Designing a minibinder against a bacterial DUF4286 family protein

The starting design is a 72-residue minibinder with three helices: MSEDERRFLEELYRFTERNFRRLAKRSGRSGPEDEAYARRLLRAWFRGYARQGLSREEVFSDVETLLRKRFR

Its target is a bacterial DUF4286 family protein: MVFYEVSVEVRADLATAFEQYMRDKHLPEIMATGCFVAIRFDQATETLYRTCYQAETLEDYDRYLSEHAADMRFDFMQHFPEGCTPSRLVFNELFTLKRVEKTDEKFF

The predicted pose of the binder on its target:
Amino acid sequence: MVFYEVSVEVRADLATAFEQYMRDKHLPEIMATGCFVAIRFDQATETLYRTCYQAETLEDYDRYLSEHAADMRFDFMQHFPEGCTPSRLVFNELFTLKRVEKTDEKFF
Amino acid sequence: MSEDERRFLEELYRFTERNFRRLAKRSGRSGPEDEAYARRLLRAWFRGYARQGLSREEVFSDVETLLRKRFR
């Protein structure tokens, strides 16, 4: 798994519009590219947000960068020319621990 | 605005115009909607390139990519 993390500091008067844009347009359009298997949108403070895009493979992430990222940046900048400051990190998953419920396996 | 920043933006404008004219000519298509698109593109990058964390090279790359896709 590859995790692409975008954090955005948003000017307080834009926060409601930013959330609505992300929910209603930007993230659905990015999901529709087929490059990511999951997108998660989180809030840390009233003005700090994080989107985590989960790509199954590095190839899927690279395809997003080459085919779609410019369009998505352009659309974002047209809606928020000022007041939003993104930062970006890319992570390769090393491992995941999950709580596992015991299941009864039927051998017979 | 700094002199260096002004020079960059003038360079970006000329780059965009040259690529727009070249791609429009090769595709055989150009109209008011295409010119309006290029103006929106310039306005977006003119205002926000530094705040988006992009290098100047990434800005030129984005502009060229978007214009090529427009005239595809």

All structures and binding effects described here come from computation, not from measurement.

The binder docks through its second and third helices. Its Tyr37, Leu41, Ala44, Trp45 and Leu66 gather around target Phe74, while its Asp62 and Lys69 form salt bridges with target Arg73 and Asp71, respectively. Each mutant is built from the best binder so far, called the parent sequence, and compared with it.

1. Problem: What do L41N and R51N, both in helix 2, do to binding?
Solution: Predicted affinity is lower, and the parent sequence stays. Binder Leu41 rests against target Phe74, while Arg51 only grazes the target. The mutant cannot be placed reliably, so lost hydrophobic contact is only a possible cause.

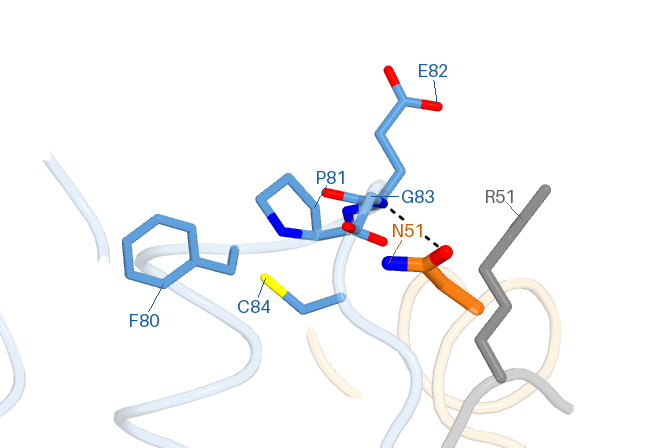
R51N, with the old side chain in gray and the new in orange, beside target Pro81, Glu82 and Cys84 in blue. In every panel, a dashed line is a polar contact in that particular model; the text follows the consensus of the predictions, so the two can differ.

2. Problem: How does R51K fare alone?
Solution: Predicted affinity is essentially unchanged, and the change is not kept. Lysine preserves the positive charge and, like arginine, merely brushes target Cys84, Thr85 and Pro86.

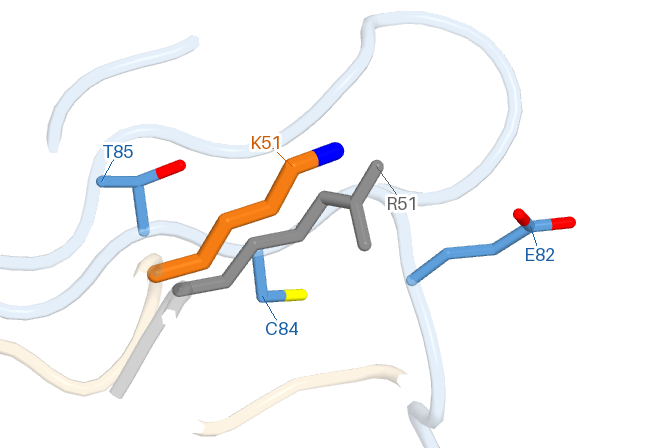
R51K near target Glu82, Cys84 and Thr85.

3. Problem: What follows from L66I in helix 3?
Solution: It is computed to be highly unfavorable and is dropped. Binder Leu66 fits against target Ala70, Asp71 and Phe74. The mutant has no dependable docked model, but isoleucine branches closer to the backbone, suggesting that shape matters here as well as hydrophobicity.

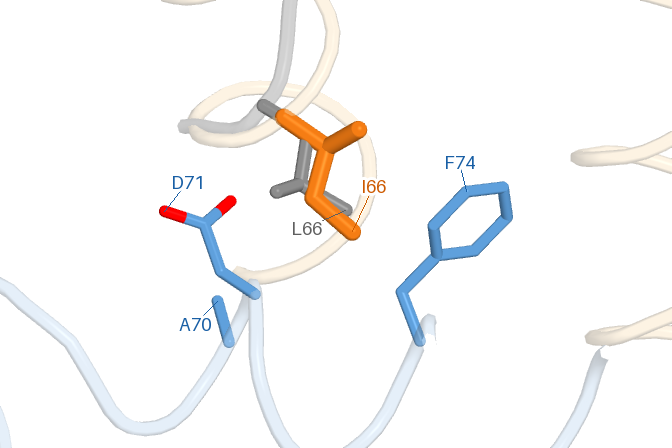
L66I beside target Ala70, Asp71 and Phe74.

4. Problem: What happens when helix 2 takes A44V and Q52Y?
Solution: The pair is predicted to stabilize the complex and joins the parent sequence. Binder Val44 keeps alanine's contact with target Phe74 and also reaches Met77 and Gln78. Binder Tyr52 retains glutamine's contacts with target Phe76 and Met77 and adds Pro86. Both plausibly bury more nonpolar surface, though their contributions cannot be separated.

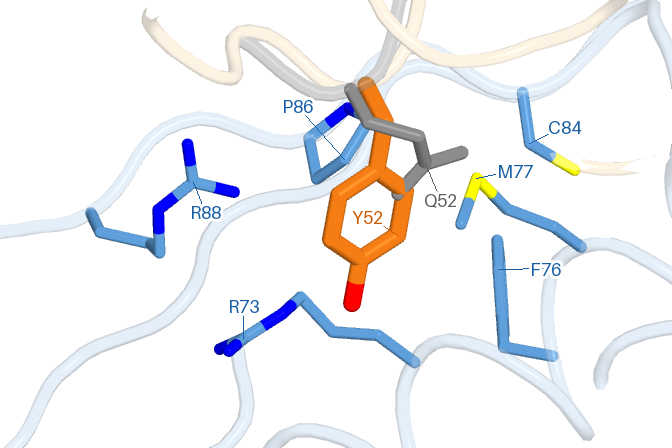
Q52Y among target Phe76, Met77, Pro86 and Arg88.

5. Problem: How do R51W and, in helix 3, K69S affect the complex?
Solution: They are expected to hurt, so neither is kept. Binder Trp51 lies against target Glu82 and Gly83, where arginine makes little contact. However, Ser69 loses lysine's salt bridge to target Asp71 and its hydrogen bond to the target's Glu67 backbone, which may outweigh that gain.

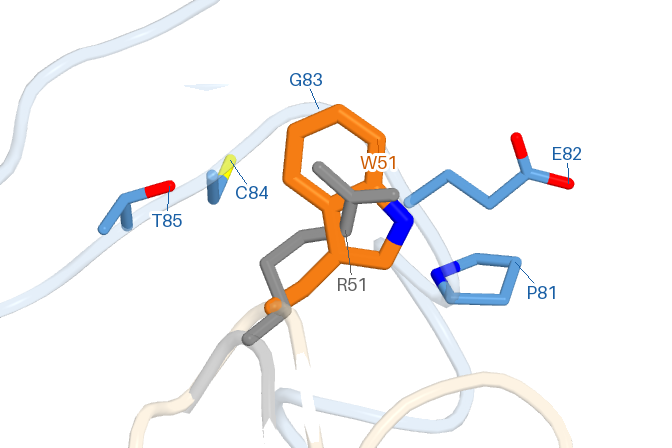
R51W beside target Pro81, Glu82 and Gly83.

6. Problem: What comes of R47P with R51Y in helix 2?
Solution: This mutant is expected to be a much weaker binder and is discarded. Binder Arg47 touches target Pro81 and, in this parent sequence, pairs with Glu82; proline does neither and may distort the helix. Binder Tyr51 only skims target Cys84 through Pro86.

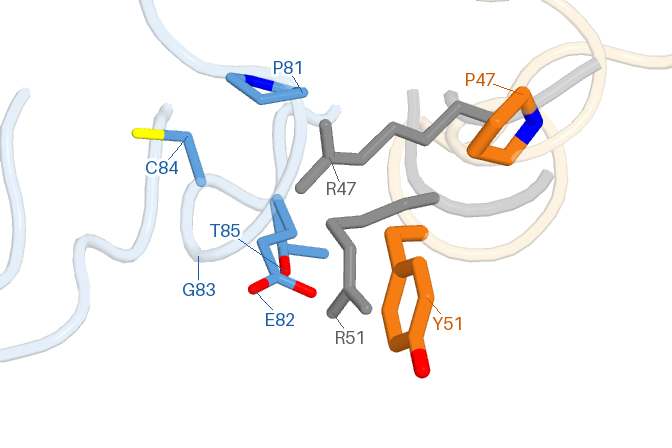
R47P and R51Y near target Pro81, Glu82 and Cys84.

7. Problem: What is the effect of Y52L with L66D?
Solution: Predicted affinity is far lower, leaving the parent sequence in place. Binder Tyr52 covers target Phe76, Met77 and Pro86, and Leu66 adjoins target Asp71 and Phe74. No trustworthy arrangement emerges for the mutant. A negative charge beside an aspartate and an aromatic ring is probably costly, although Y52L may contribute.

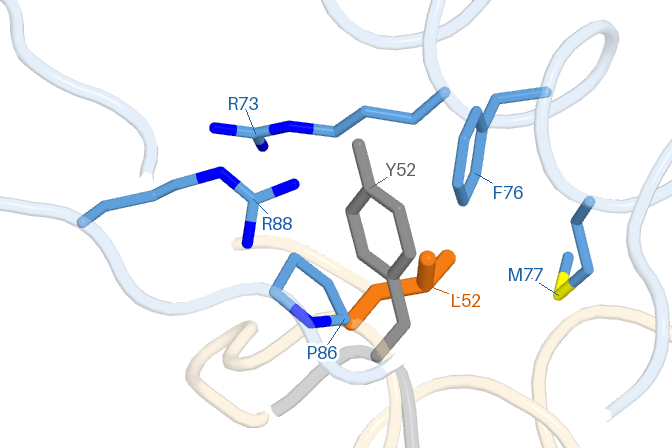
Y52L beside target Phe76, Met77 and Pro86.

8. Problem: How does the binder respond to W45F in helix 2?
Solution: The change is computed to be favorable and is carried forward. Both rings meet target Phe74 and Met77, so the contacts do not explain the gain. The smaller ring may simply fit more comfortably.

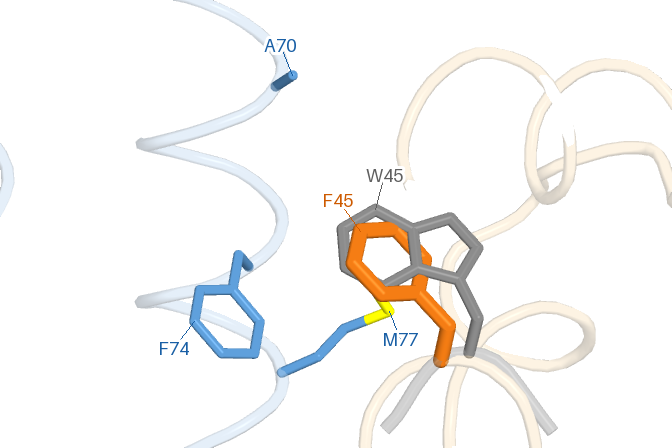
W45F near target Ala70, Phe74 and Met77.

9. Problem: What if R51N is combined with L54M, in the loop after helix 2?
Solution: Predicted affinity is higher, and both enter the parent sequence. Binder position 51 exchanges contact with target Glu82 for a hydrogen bond to the Pro81 backbone, and position 54 shifts from target Arg73 to Met77. Meanwhile, binder Tyr52 gains a hydrogen bond to the target's Phe80 backbone and releases target Arg73 and Arg88. A short amide may suit the target's loop, and flexible methionine its nonpolar patch, but neither change can be credited alone.

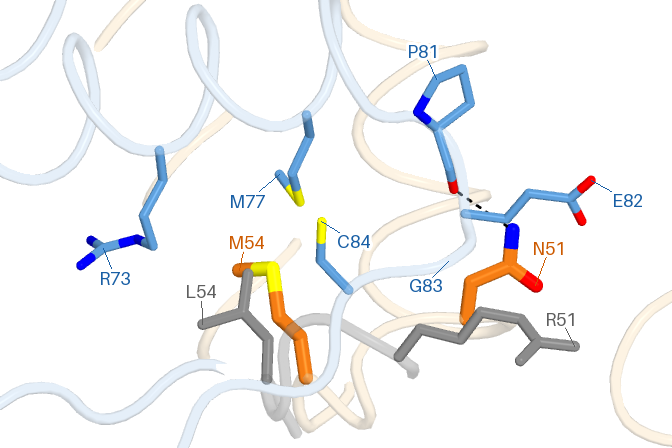
R51N and L54M with target Arg73, Met77, Pro81 and Glu82.

10. Problem: What do D62V and K69R do in helix 3?
Solution: They are predicted to destabilize the complex greatly and are dropped. Binder Arg69 preserves lysine's links to target Glu67 and Asp71 and adds a hydrogen bond to the Ser66 backbone. Binder Val62 loses aspartate's salt bridge to target Arg73 and most of its contact with Ala70, making it the likelier cause.

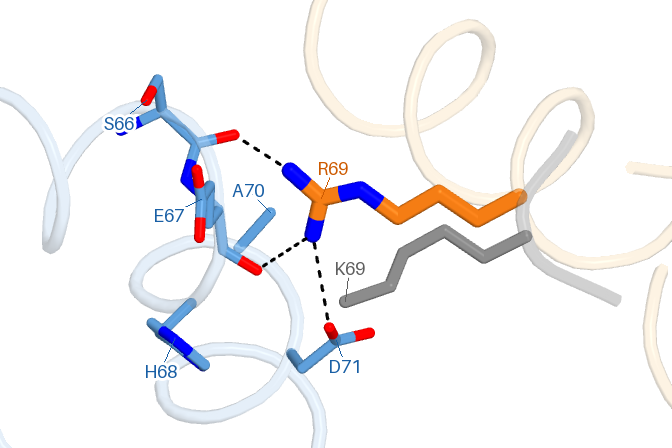
K69R beside target Ser66, Glu67 and Asp71.

11. Problem: How does N51L with D62E compare?
Solution: The pair is expected to hurt substantially, so the parent sequence stands. Binder Leu51 cannot make asparagine's hydrogen bond to the backbone of target Pro81. Binder Glu62 still touches target Ala70 and pairs with Arg73. The missing bond, strain from the longer acid, or both could be responsible.

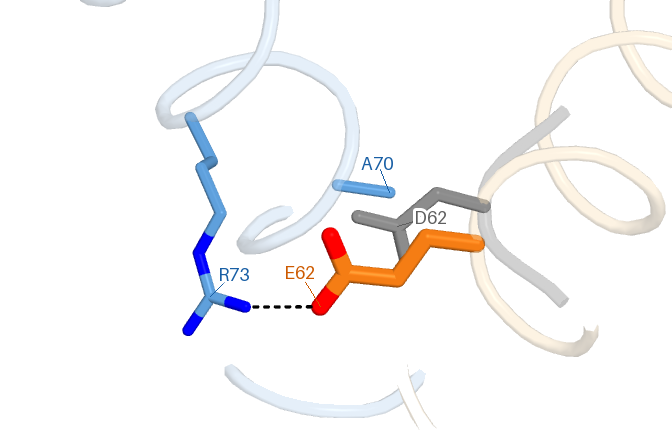
D62E with target Ala70 and Arg73.

12. Problem: What does D4E in helix 1 do?
Solution: It is computed to be neutral and is not retained. Neither acid makes lasting contact with the target.

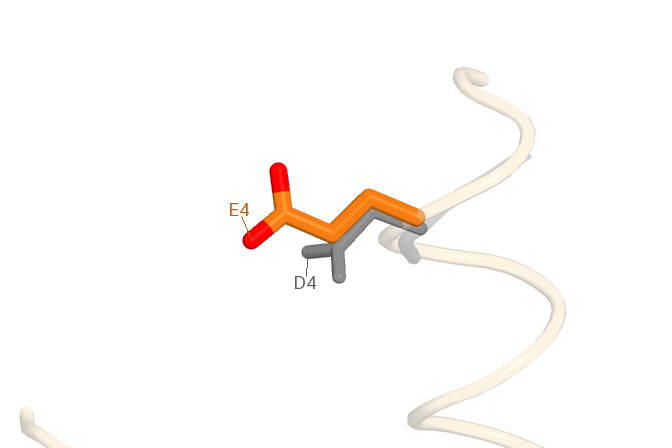
D4E, with no target residue close enough to draw.

13. Problem: What results from L41K with Y52K?
Solution: Predicted affinity stays about level, and neither is adopted. Binder Lys41 still meets target Phe74, perhaps through its hydrocarbon stem, but Lys52 gives up tyrosine's packing and hydrogen bond. Binder Tyr37 and Leu66 also leave target Phe74, and Phe45 leaves target Met77. New contacts, including a salt bridge from binder Glu58 to target Arg88, may compensate.

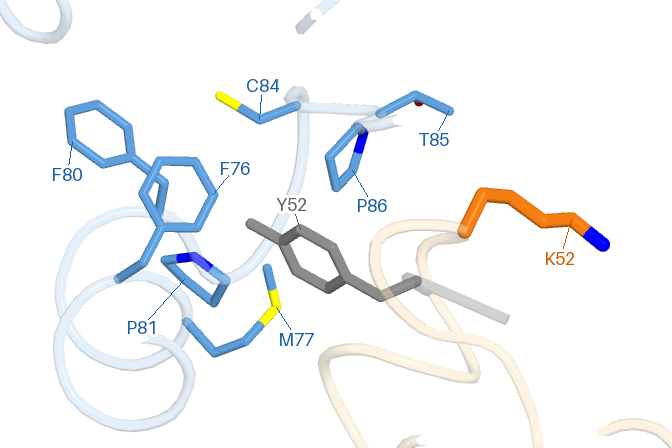
Y52K near target Phe76, Met77, Cys84 and Pro86.

14. Problem: How do Y37W and Y52F in helix 2 fare?
Solution: The mutant is expected to bind about as well as the parent sequence, which remains. Binder Trp37 takes over tyrosine's contact with target Phe74. Binder Phe52 still covers target Phe76, Met77 and Pro86; it loses the hydrogen bond to target Phe80, but its backbone bonds to target Arg88. These aromatic rings appear to do similar work.

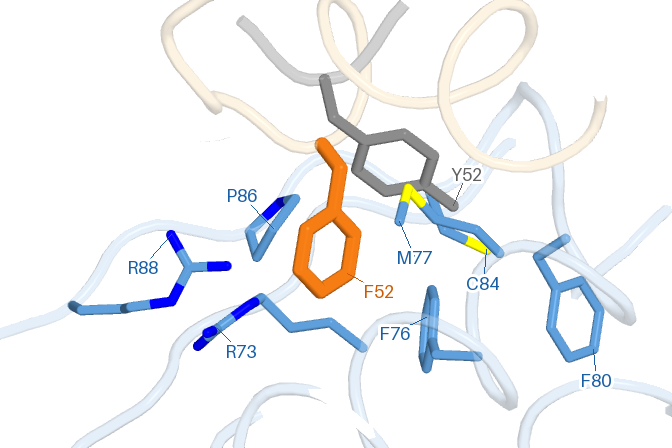
Y52F among target Phe76, Met77, Phe80, Pro86 and Arg88.

15. Problem: What is the effect of L23F in helix 1?
Solution: Computed binding hardly moves, and the change is left out. Like leucine, phenylalanine here has no persistent partner on the target.

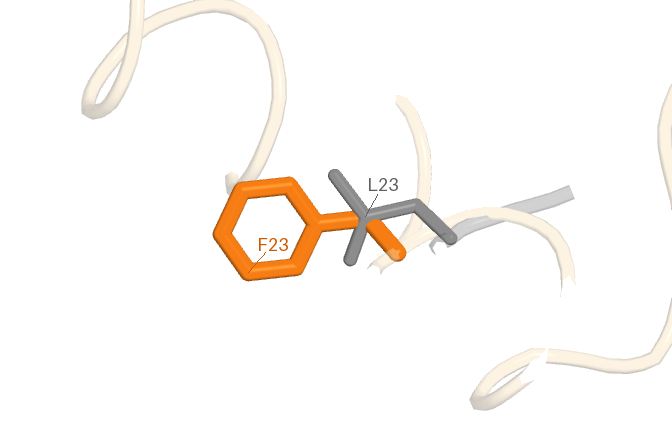
L23F, with no target residue near enough to show.

16. Problem: What happens with Y37N and G48L in helix 2?
Solution: They are computed to be strongly unfavorable and are rejected. Binder Tyr37 leans on target Phe74, while Gly48 just reaches target Met77. The mutant's placement is uncertain, but asparagine may forfeit aromatic packing, and leucine may crowd a spot where the proteins approach closely.

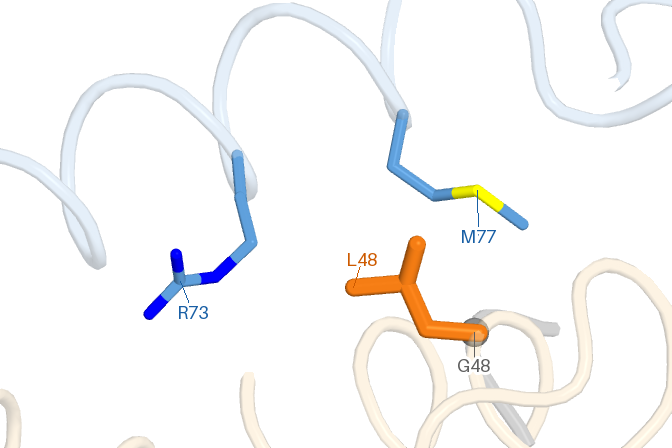
G48L beside target Arg73 and Met77.

The best design is mutant 9, which carries A44V, W45F, R51N, Q52Y and L54M and is expected to be a much stronger binder than the starting design. Its sequence is: MSEDERRFLEELYRFTERNFRRLAKRSGRSGPEDEAYARRLLRVFFRGYANYGMSREEVFSDVETLLRKRFR

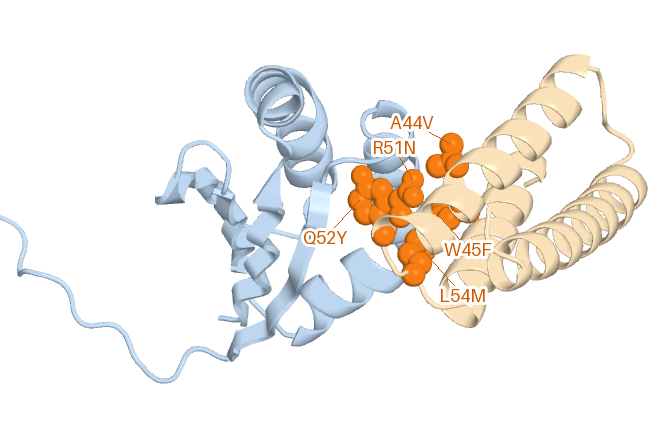
The final complex, with the target pale blue, the binder pale orange and side chains that differ from the start as orange spheres.

What does this target want from a binder? The predictions favor nonpolar cover over target Phe74 and Met77, supplied by binder Tyr37, Leu41, Val44, Phe45, Met54 and Leu66. Phenylalanine is preferred to tryptophan at position 45, and leucine strongly to isoleucine at 66. An aromatic ring at 52 extends the cover to target Phe76 and Pro86, although lysines at 41 and 52 together are tolerated.

Around this patch, the predictions favor matched polar partners: binder Asp62 for target Arg73, binder Lys69 for target Asp71, and binder Asn51 for the backbone of target Pro81. They argue against losing those salt bridges or lengthening Asp62, and against asparagine at binder position 37 or 41, proline at 47, bulk at 48 and aspartate at 66, though each of these warnings rests on paired changes.